Target: UPF0235 protein HXX20_03165, from unclassified Chloroflexota: MMNEDVIQADSGGVTLKVRVAPRSAKNGVAGLVEGALKITLTAPPVDGAANEALIETLAKLCRLRKSDITILSGHTARQKRVRLAGANLEKVKKALGLN

Starting nanobody, numbered sequentially along the chain: EVQLVESGGGLVQAGGSLRLSCAASGRIDSSLYIGWFRQAPGKERTFVARIFGGDGSTYYADSVKGRFTISRDNAKNTVYLQMNSLKPEDTAIYYCAAWFINADGGREKYWGQGTQVTVSS

In silico complex, binder last:
């Protein structure tokens, strides 16, 4: 069983637990770390830049608008909870390598 | 650019075991996912298991969890699928795949040719 905390769905969308790795070579998915989906970002480890890069990366991967993506908690932490409003669970799993 | 060659398939009785191998040629990035998919007769290709090249984390489809184990030998650039407690419904062509998930570069998958696994009752 995949860690149930990593991705959860309800009637309004999908919620992710992520761990960001700024100052990386690429914007993408790099596996699971401590029950969170590791997201690499090329952006520097400054909260505003990293948070914007996270939103843009997830939008591209999941084919969502940036406005559909909200950081729920962890704005200044590496581990964050992120909401993908209106997203379909199975499509997100496929997009993020969780299937 | 990456070539994958599967081996180890065959005929086995239910309850038996097989170990599949996937040998990769070319350079394997540590950000690469390598795993197994299977296609039963008349069905779509479905996910079985994968291992992440960076930290070795694994993920399994529910239907094989507890019975199959994926592992990697970095020295041989080879990924293995140990299949235990095989059932007739595990009968399929098993494909090795390698991919990475990059927001800026797309989602390419490299596929092997497949190896047949047949589980008889």
């Amino acid at each position: 069983m995949m860690n149930e905390d990593v991705i959860q769905a309800d009637s309004g969308g999908v919620t992710l637990k992520v761990r960001v790795a700024p100052r990386s070579a690429k914007n993408g998915v790099a596996g699971l770390v401590e029950g969170a989906l590791k997201i690499t970002l090329t952006a520097p480890p400054v909260d505003g830049a990293a948070n914007e890069a996270l939103i843009e990366t997830l939008a591209k991967l999941c084919r969502l608008r940036k406005s559909d993506i909200t950081i729920l908690s962890g704005h200044t932490a590496r581990q964050k909870r992120v909401r993908l409003a209106g997203a379909n669970l199975e499509k997100v799993k496929k997009a993020l390598g969780l299937n | 650019e990456v070539q994958l060659v599967e081996s180890g398939g065959g005929l086995v009785q239910a309850g038996g075991s097989l170990r599949l191998s996937c040998a990769a040629s070319g350079r394997i990035d540590s950000s690469l996912y390598i795993g197994w998919f299977r296609q039963a007769p008349g069905k779509e290709r479905t996910f079985v298991a994968r291992i992440f090249g960076g930290d070795g984390s694994t993920y399994y489809a529910d239907s094989v969890k507890g019975r199959f184990t994926i592992s990697r030998d970095n020295a041989k650039n080879t990924v293995y699928l140990q299949m235990n407690s095989l059932k007739p419904e595990d009968t399929a062509i098993y494909y090795c795949a390698a991919w990475f998930i990059n927001a800026d570069g797309g989602r390419e998958k490299y596929w092997g040719q497949g190896t047949q696994v047949t589980v008889s009752s």

All structures and binding effects described here are computed, not measured.

## Position 102

Problem: What does methionine in place of Asn102 do in the binder's CDR3?

Solution: Predicted binding is reduced. Asn102 rests against target Lys26, whereas the variant cannot be placed reliably on the target, so no new contacts explain the loss. The starting design remains the parent.

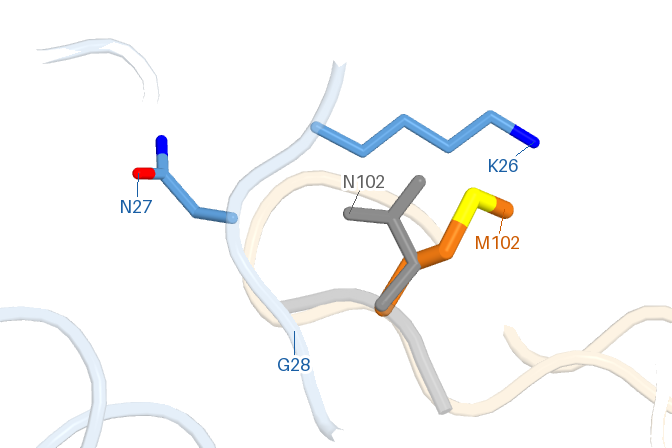
Methionine in place of Asn102 near target Lys26, Asn27 and Gly28, with the old side chain gray, the new one orange and the target blue. Throughout, dashed lines are the polar contacts of just the one model drawn; the text goes by what most predictions agree on, which may be fewer bonds.

## Position 52

Problem: How does CDR2 respond to isoleucine in place of Phe52?

Solution: Binding is predicted to strengthen greatly, and this variant becomes the parent. Phe52 lies against target Ala30 and Gly31; the smaller isoleucine meets Gly31 and Leu32 as the pose shifts. Binder Asp29 gains a salt bridge with target Lys38, and binder Ser31 and Leu32 engage target Ala30, while CDR3 gives up some packing. The benefit may come from this repositioning.

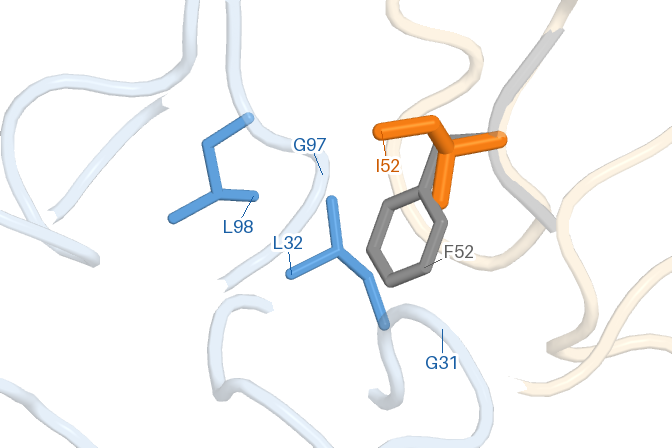
Isoleucine in place of Phe52 near target Gly31 and Leu32, with the old binder laid onto the new pose.

## Positions 32, 59, 101 and 103

Problem: What if the binder carries tyrosine in place of Leu32, serine in place of Tyr59, glutamine in place of Ile101 and serine in place of Ala103?

Solution: The variant underperforms in silico and is dropped. The new residues form hydrogen bonds with target Lys26, Asn99, Ala95 and Asn27, respectively, but the salt bridge to target Lys38 and the bond to Ala30 disappear. Extra hydrogen bonds need not pay, since polar groups must shed water to form them. No single mutation can be blamed.

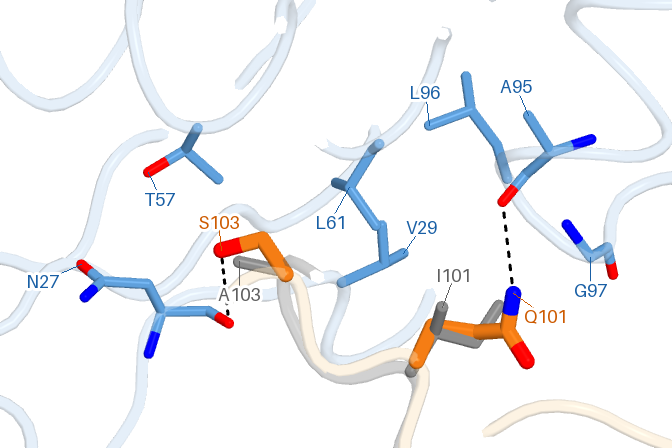
Glutamine in place of Ile101 and serine in place of Ala103 near target Asn27, Val29, Leu61 and Ala95.

## Positions 33, 50, 104 and 108

Problem: How does the binder fare with arginine in place of Tyr33, isoleucine in place of Arg50, asparagine in place of Asp104 and arginine in place of Glu108?

Solution: It is far less likely to bind, by the model, and the parent stays. No dependable pose emerges. In the parent, Tyr33 covers target Val29, Gly31 and Gly97, Arg50 bonds to the target's Asn99 backbone, and Glu108 pairs with target Lys26. Reversing that last charge could be costly, though it is not tested alone.

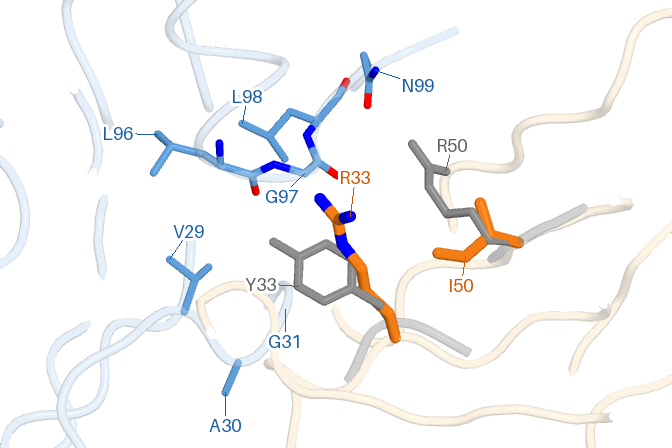
Arginine in place of Tyr33 and isoleucine in place of Arg50 near target Val29, Gly31 and Asn99, laid onto the parent's pose.

## Position 103

Problem: What follows from arginine in place of Ala103 in CDR3?

Solution: The mutation is computed to be highly unfavorable and is discarded. Arginine keeps alanine's backbone hydrogen bond with target Asn27 and reaches Thr57 and Lys60. That brings two positive charges together, and repulsion probably outweighs the added packing.

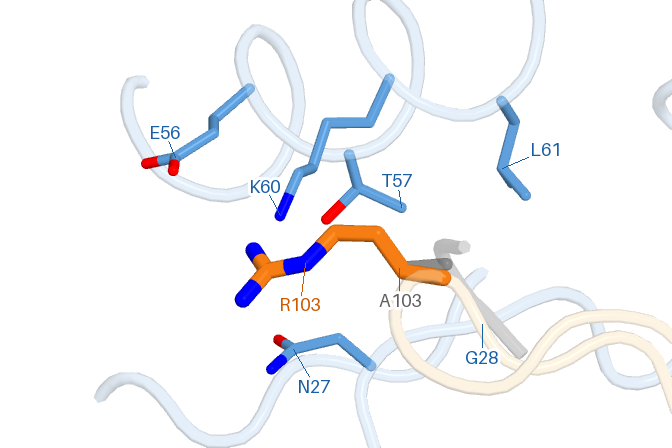
Arginine in place of Ala103 near target Asn27, Thr57 and Lys60.

## Position 33

Problem: What is the effect of proline in place of Tyr33 in CDR1?

Solution: Predicted binding is essentially unchanged, so the parent stands. Tyrosine packs against target Val29, Gly31 and Gly97 and bonds to the Leu96 backbone, while proline only grazes Gly31. The tyrosine's contacts appear dispensable.

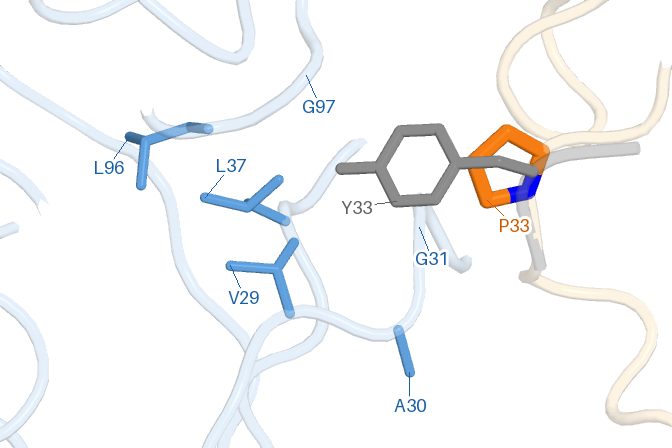
Proline in place of Tyr33 near target Val29, Gly31, Leu96 and Gly97.

## Position 31

Problem: How does glutamine in place of Ser31 affect CDR1?

Solution: It is predicted to weaken binding and is not kept. Serine hydrogen-bonds to the backbone of target Ala30 and Leu32. Glutamine instead bonds through its backbone to target Gly31 and lies against Val33 and Lys38, while binder Leu32 loses its packing on target Ala30. A short hydroxyl side chain seems better suited to this strand.

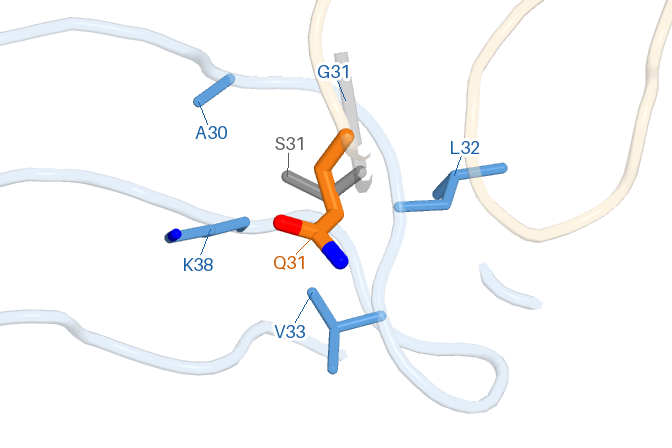
Glutamine in place of Ser31 near target Ala30, Gly31, Val33 and Lys38.

## Positions 31, 33, 53 and 107

Problem: What comes of valine in place of Ser31, glutamine in place of Tyr33, tryptophan in place of Gly53 and tryptophan in place of Arg107?

Solution: Predicted binding is sharply reduced, and the parent is retained. The model finds no convincing complex. The mutations remove the side chains that bond to the target backbone at Ala30, Leu96 and Lys94, and put a large ring where glycine skims target Leu32. Lost bonds or crowding could be responsible.

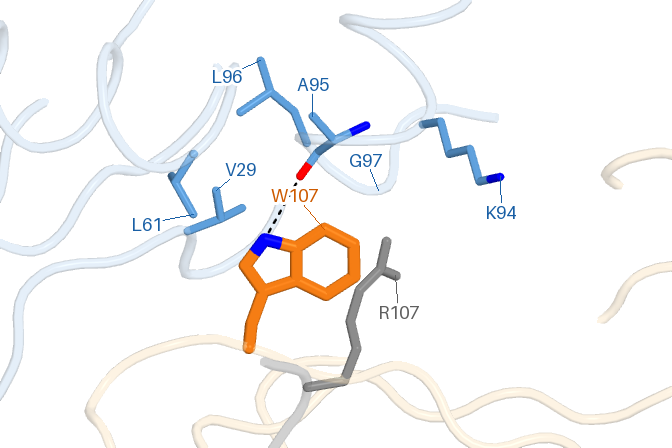
Tryptophan in place of Arg107 near target Lys94, Ala95 and Leu96.

## Positions 33, 52, 102 and 103

Problem: What happens with proline in place of Tyr33, phenylalanine in place of Ile52, methionine in place of Asn102 and glutamate in place of Ala103?

Solution: Predicted binding is improved, and all four mutations pass into the new parent. Glu103 keeps the backbone bond with target Asn27 and adds another hydrogen bond to it, a backbone bond with Leu61 and a salt bridge with Lys60. The restored Phe52 meets target Leu32 and Leu98, while Pro33 and Met102 make only glancing contact. The charge pair is a plausible contributor, but the gain belongs to the set.

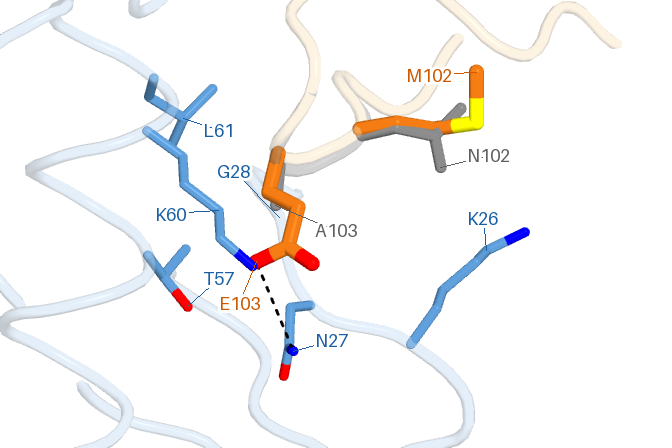
Glutamate in place of Ala103 and methionine in place of Asn102 near target Asn27, Lys60 and Leu61.

## Charge at position 103

Problem: What does lysine in place of Glu103 do?

Solution: The variant underperforms badly in silico, and glutamate stays. Glu103 pairs with target Lys60, whereas lysine yields no trustworthy pose. Together with the arginine result, this suggests that Lys60 repels a positive side chain here.

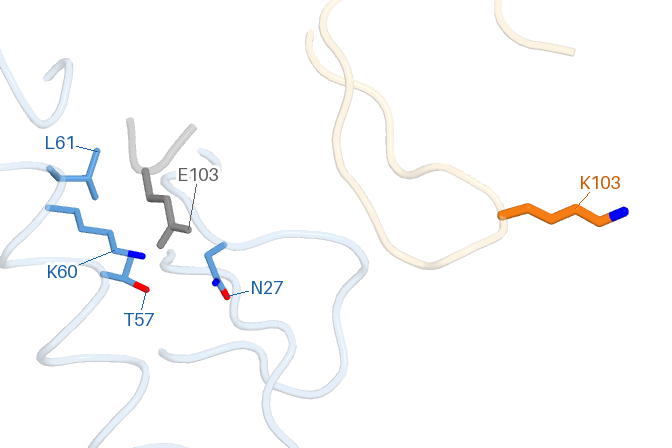
Lysine in place of Glu103 near target Asn27 and Lys60, laid onto the parent's pose.

## Positions 28, 34, 100 and 103

Problem: How do threonine in place of Ile28, asparagine in place of Ile34, tyrosine in place of Phe100 and proline in place of Glu103 act together?

Solution: They are predicted to weaken binding severely and are set aside. The complex cannot be modelled with confidence. Proline lacks both the charge that pairs with target Lys60 and the backbone NH available to Asn27. Neither isoleucine steadily touches the target, but replacing them might disturb the binder's own packing.

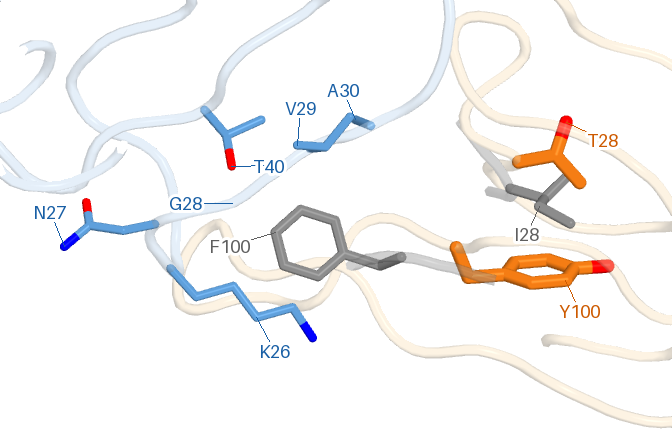
Tyrosine in place of Phe100 and threonine in place of Ile28 near target Lys26 through Ala30 and Thr40, laid onto the parent's pose.

## Position 100

Problem: What about tyrosine in place of Phe100 alone?

Solution: The variant performs about the same in silico, and phenylalanine stays. The CDR3 ring spreads over target Lys26 through Ala30 and Thr40. Tyrosine keeps much of that packing and adds hydrogen bonds to Thr40 and the nearby backbone, perhaps only repaying the cost of burying a hydroxyl. By itself, it does not explain the previous variant's loss.

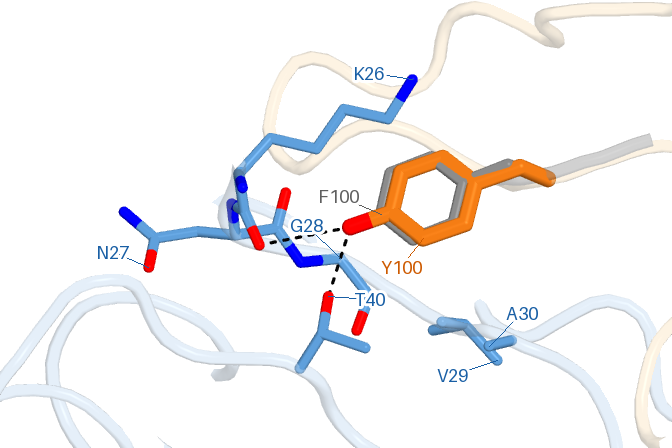
Tyrosine in place of Phe100 near target Lys26, Gly28, Val29 and Thr40.

## Position 109

Problem: How does tyrosine in place of Lys109 affect CDR3?

Solution: The variant outperforms the parent in silico and replaces it. Neither residue holds a steady contact with the target, although binder Phe52 gains packing against target Gly31. The contacts offer little explanation; an effect on loop shape or overall charge is possible.

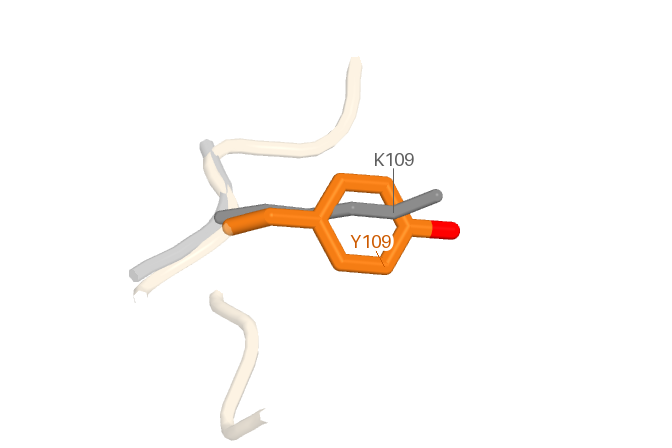
Tyrosine in place of Lys109, with no target residue close enough to be drawn.

## Position 101

Problem: What results from serine in place of Ile101 in CDR3?

Solution: The binder is much less likely to bind, by the model, so isoleucine stays. Both residues touch target Val29 and share a backbone hydrogen bond with it, so the contacts alone do not account for the drop. Small, polar serine probably buries less of this nonpolar patch.

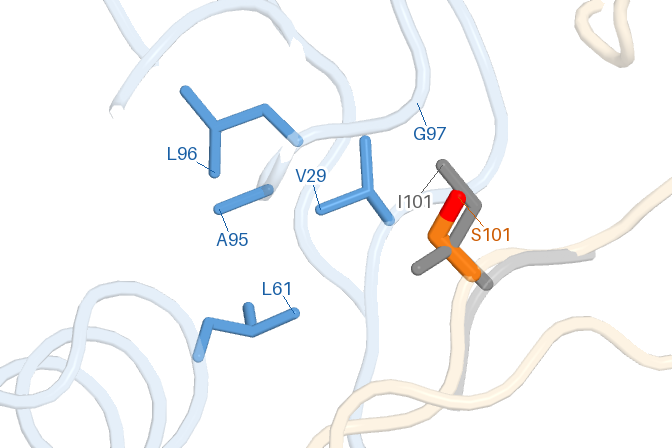
Serine in place of Ile101 near target Val29, Leu61 and Leu96.

## Size at position 101

Problem: And valine in place of Ile101?

Solution: Predicted binding holds level, and the parent is kept. Valine preserves the backbone bond and packing with target Val29, though binder Glu103 loses a hydrogen bond to target Asn27. A branched nonpolar side chain seems to suffice even when one carbon shorter.

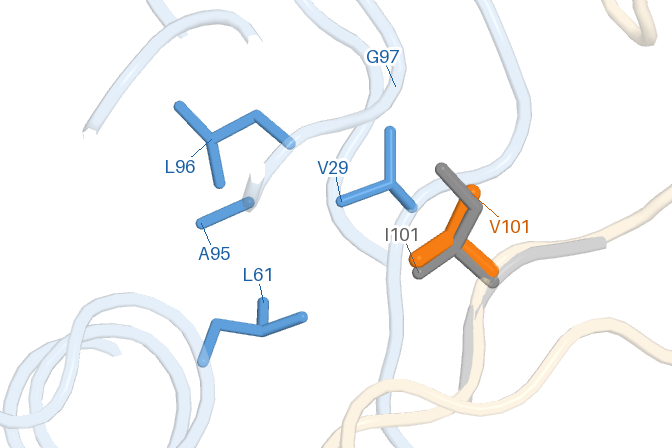
Valine in place of Ile101 near target Val29, Leu61 and Leu96.

## Side chain shape at position 52

Problem: What changes with methionine in place of Phe52?

Solution: The mutation is computed to be roughly neutral and is not adopted. Methionine keeps the packing against target Gly31 and Leu32 but loses Met2. This site apparently accepts several hydrophobic shapes.

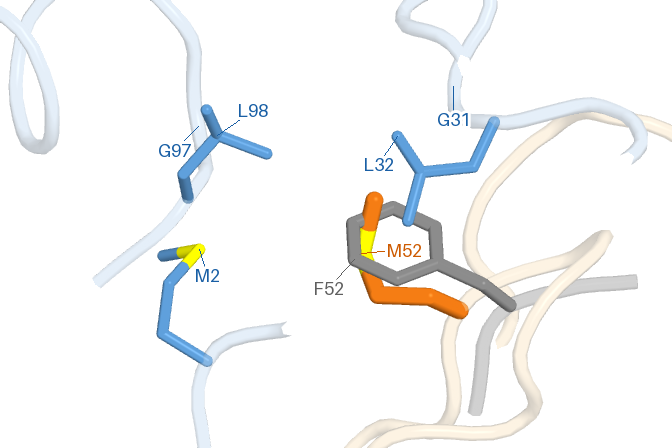
Methionine in place of Phe52 near target Met2, Gly31 and Leu32.

## Positions 31, 58, 100 and 103

Problem: What is the outcome of aspartate in place of Ser31, isoleucine in place of Thr58, tryptophan in place of Phe100 and proline in place of Glu103?

Solution: The combination is computed to be strongly unfavorable, and the parent stays. Asp31 gains a salt bridge with target Lys38 but forfeits the bond to Ala30. Trp100 bonds to target Thr40 but leaves Val29, and Ile58 makes no steady contact. Pro103 loses the salt bridge to target Lys60 and the hydrogen bonds to Asn27. These losses may outweigh the gains, though none is isolated.

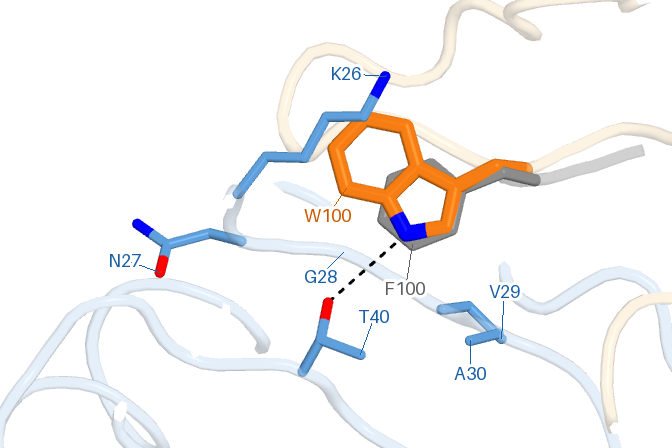
Tryptophan in place of Phe100 near target Lys26, Gly28, Ala30 and Thr40.

## What this target wants

The best design is the variant that introduces Tyr109, which also differs from the start at Pro33, Met102 and Glu103. Its predicted binding is greatly improved over the start, with a confidently modelled interface.

Its sequence: EVQLVESGGGLVQAGGSLRLSCAASGRIDSSLPIGWFRQAPGKERTFVARIFGGDGSTYYADSVKGRFTISRDNAKNTVYLQMNSLKPEDTAIYYCAAWFIMEDGGREYYWGQGTQVTVSS

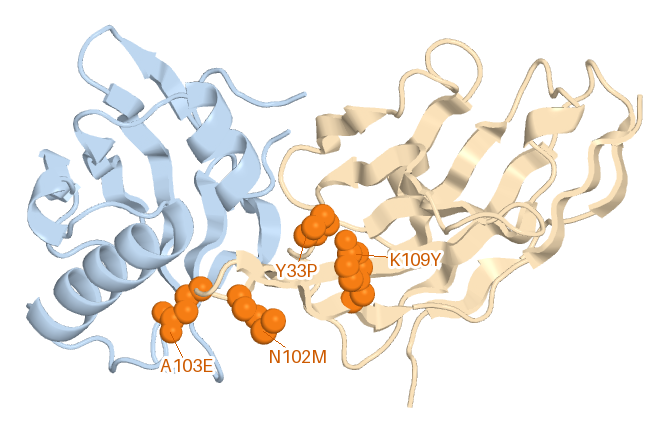
The final complex, with the target pale blue, the binder pale orange and side chains that differ from the start as orange spheres.

The predictions favor a CDR3 that pairs backbone to backbone with target Asn27 and Val29. They favor phenylalanine or tyrosine at binder position 100, isoleucine or valine at 101, and glutamate at 103 facing target Lys60. Binder Asp29 and Glu108 supply further negative partners for target Lys38 and Lys26. Around target Ala30 to Leu32, the model prefers serine at binder position 31 and a hydrophobic residue at 52, while tyrosine at 109 seems to help indirectly.

The predictions disfavor positive charge at binder position 103, serine at 101 and glutamine at 31. Proline at 103 is also suspect, although it is tested only alongside other mutations.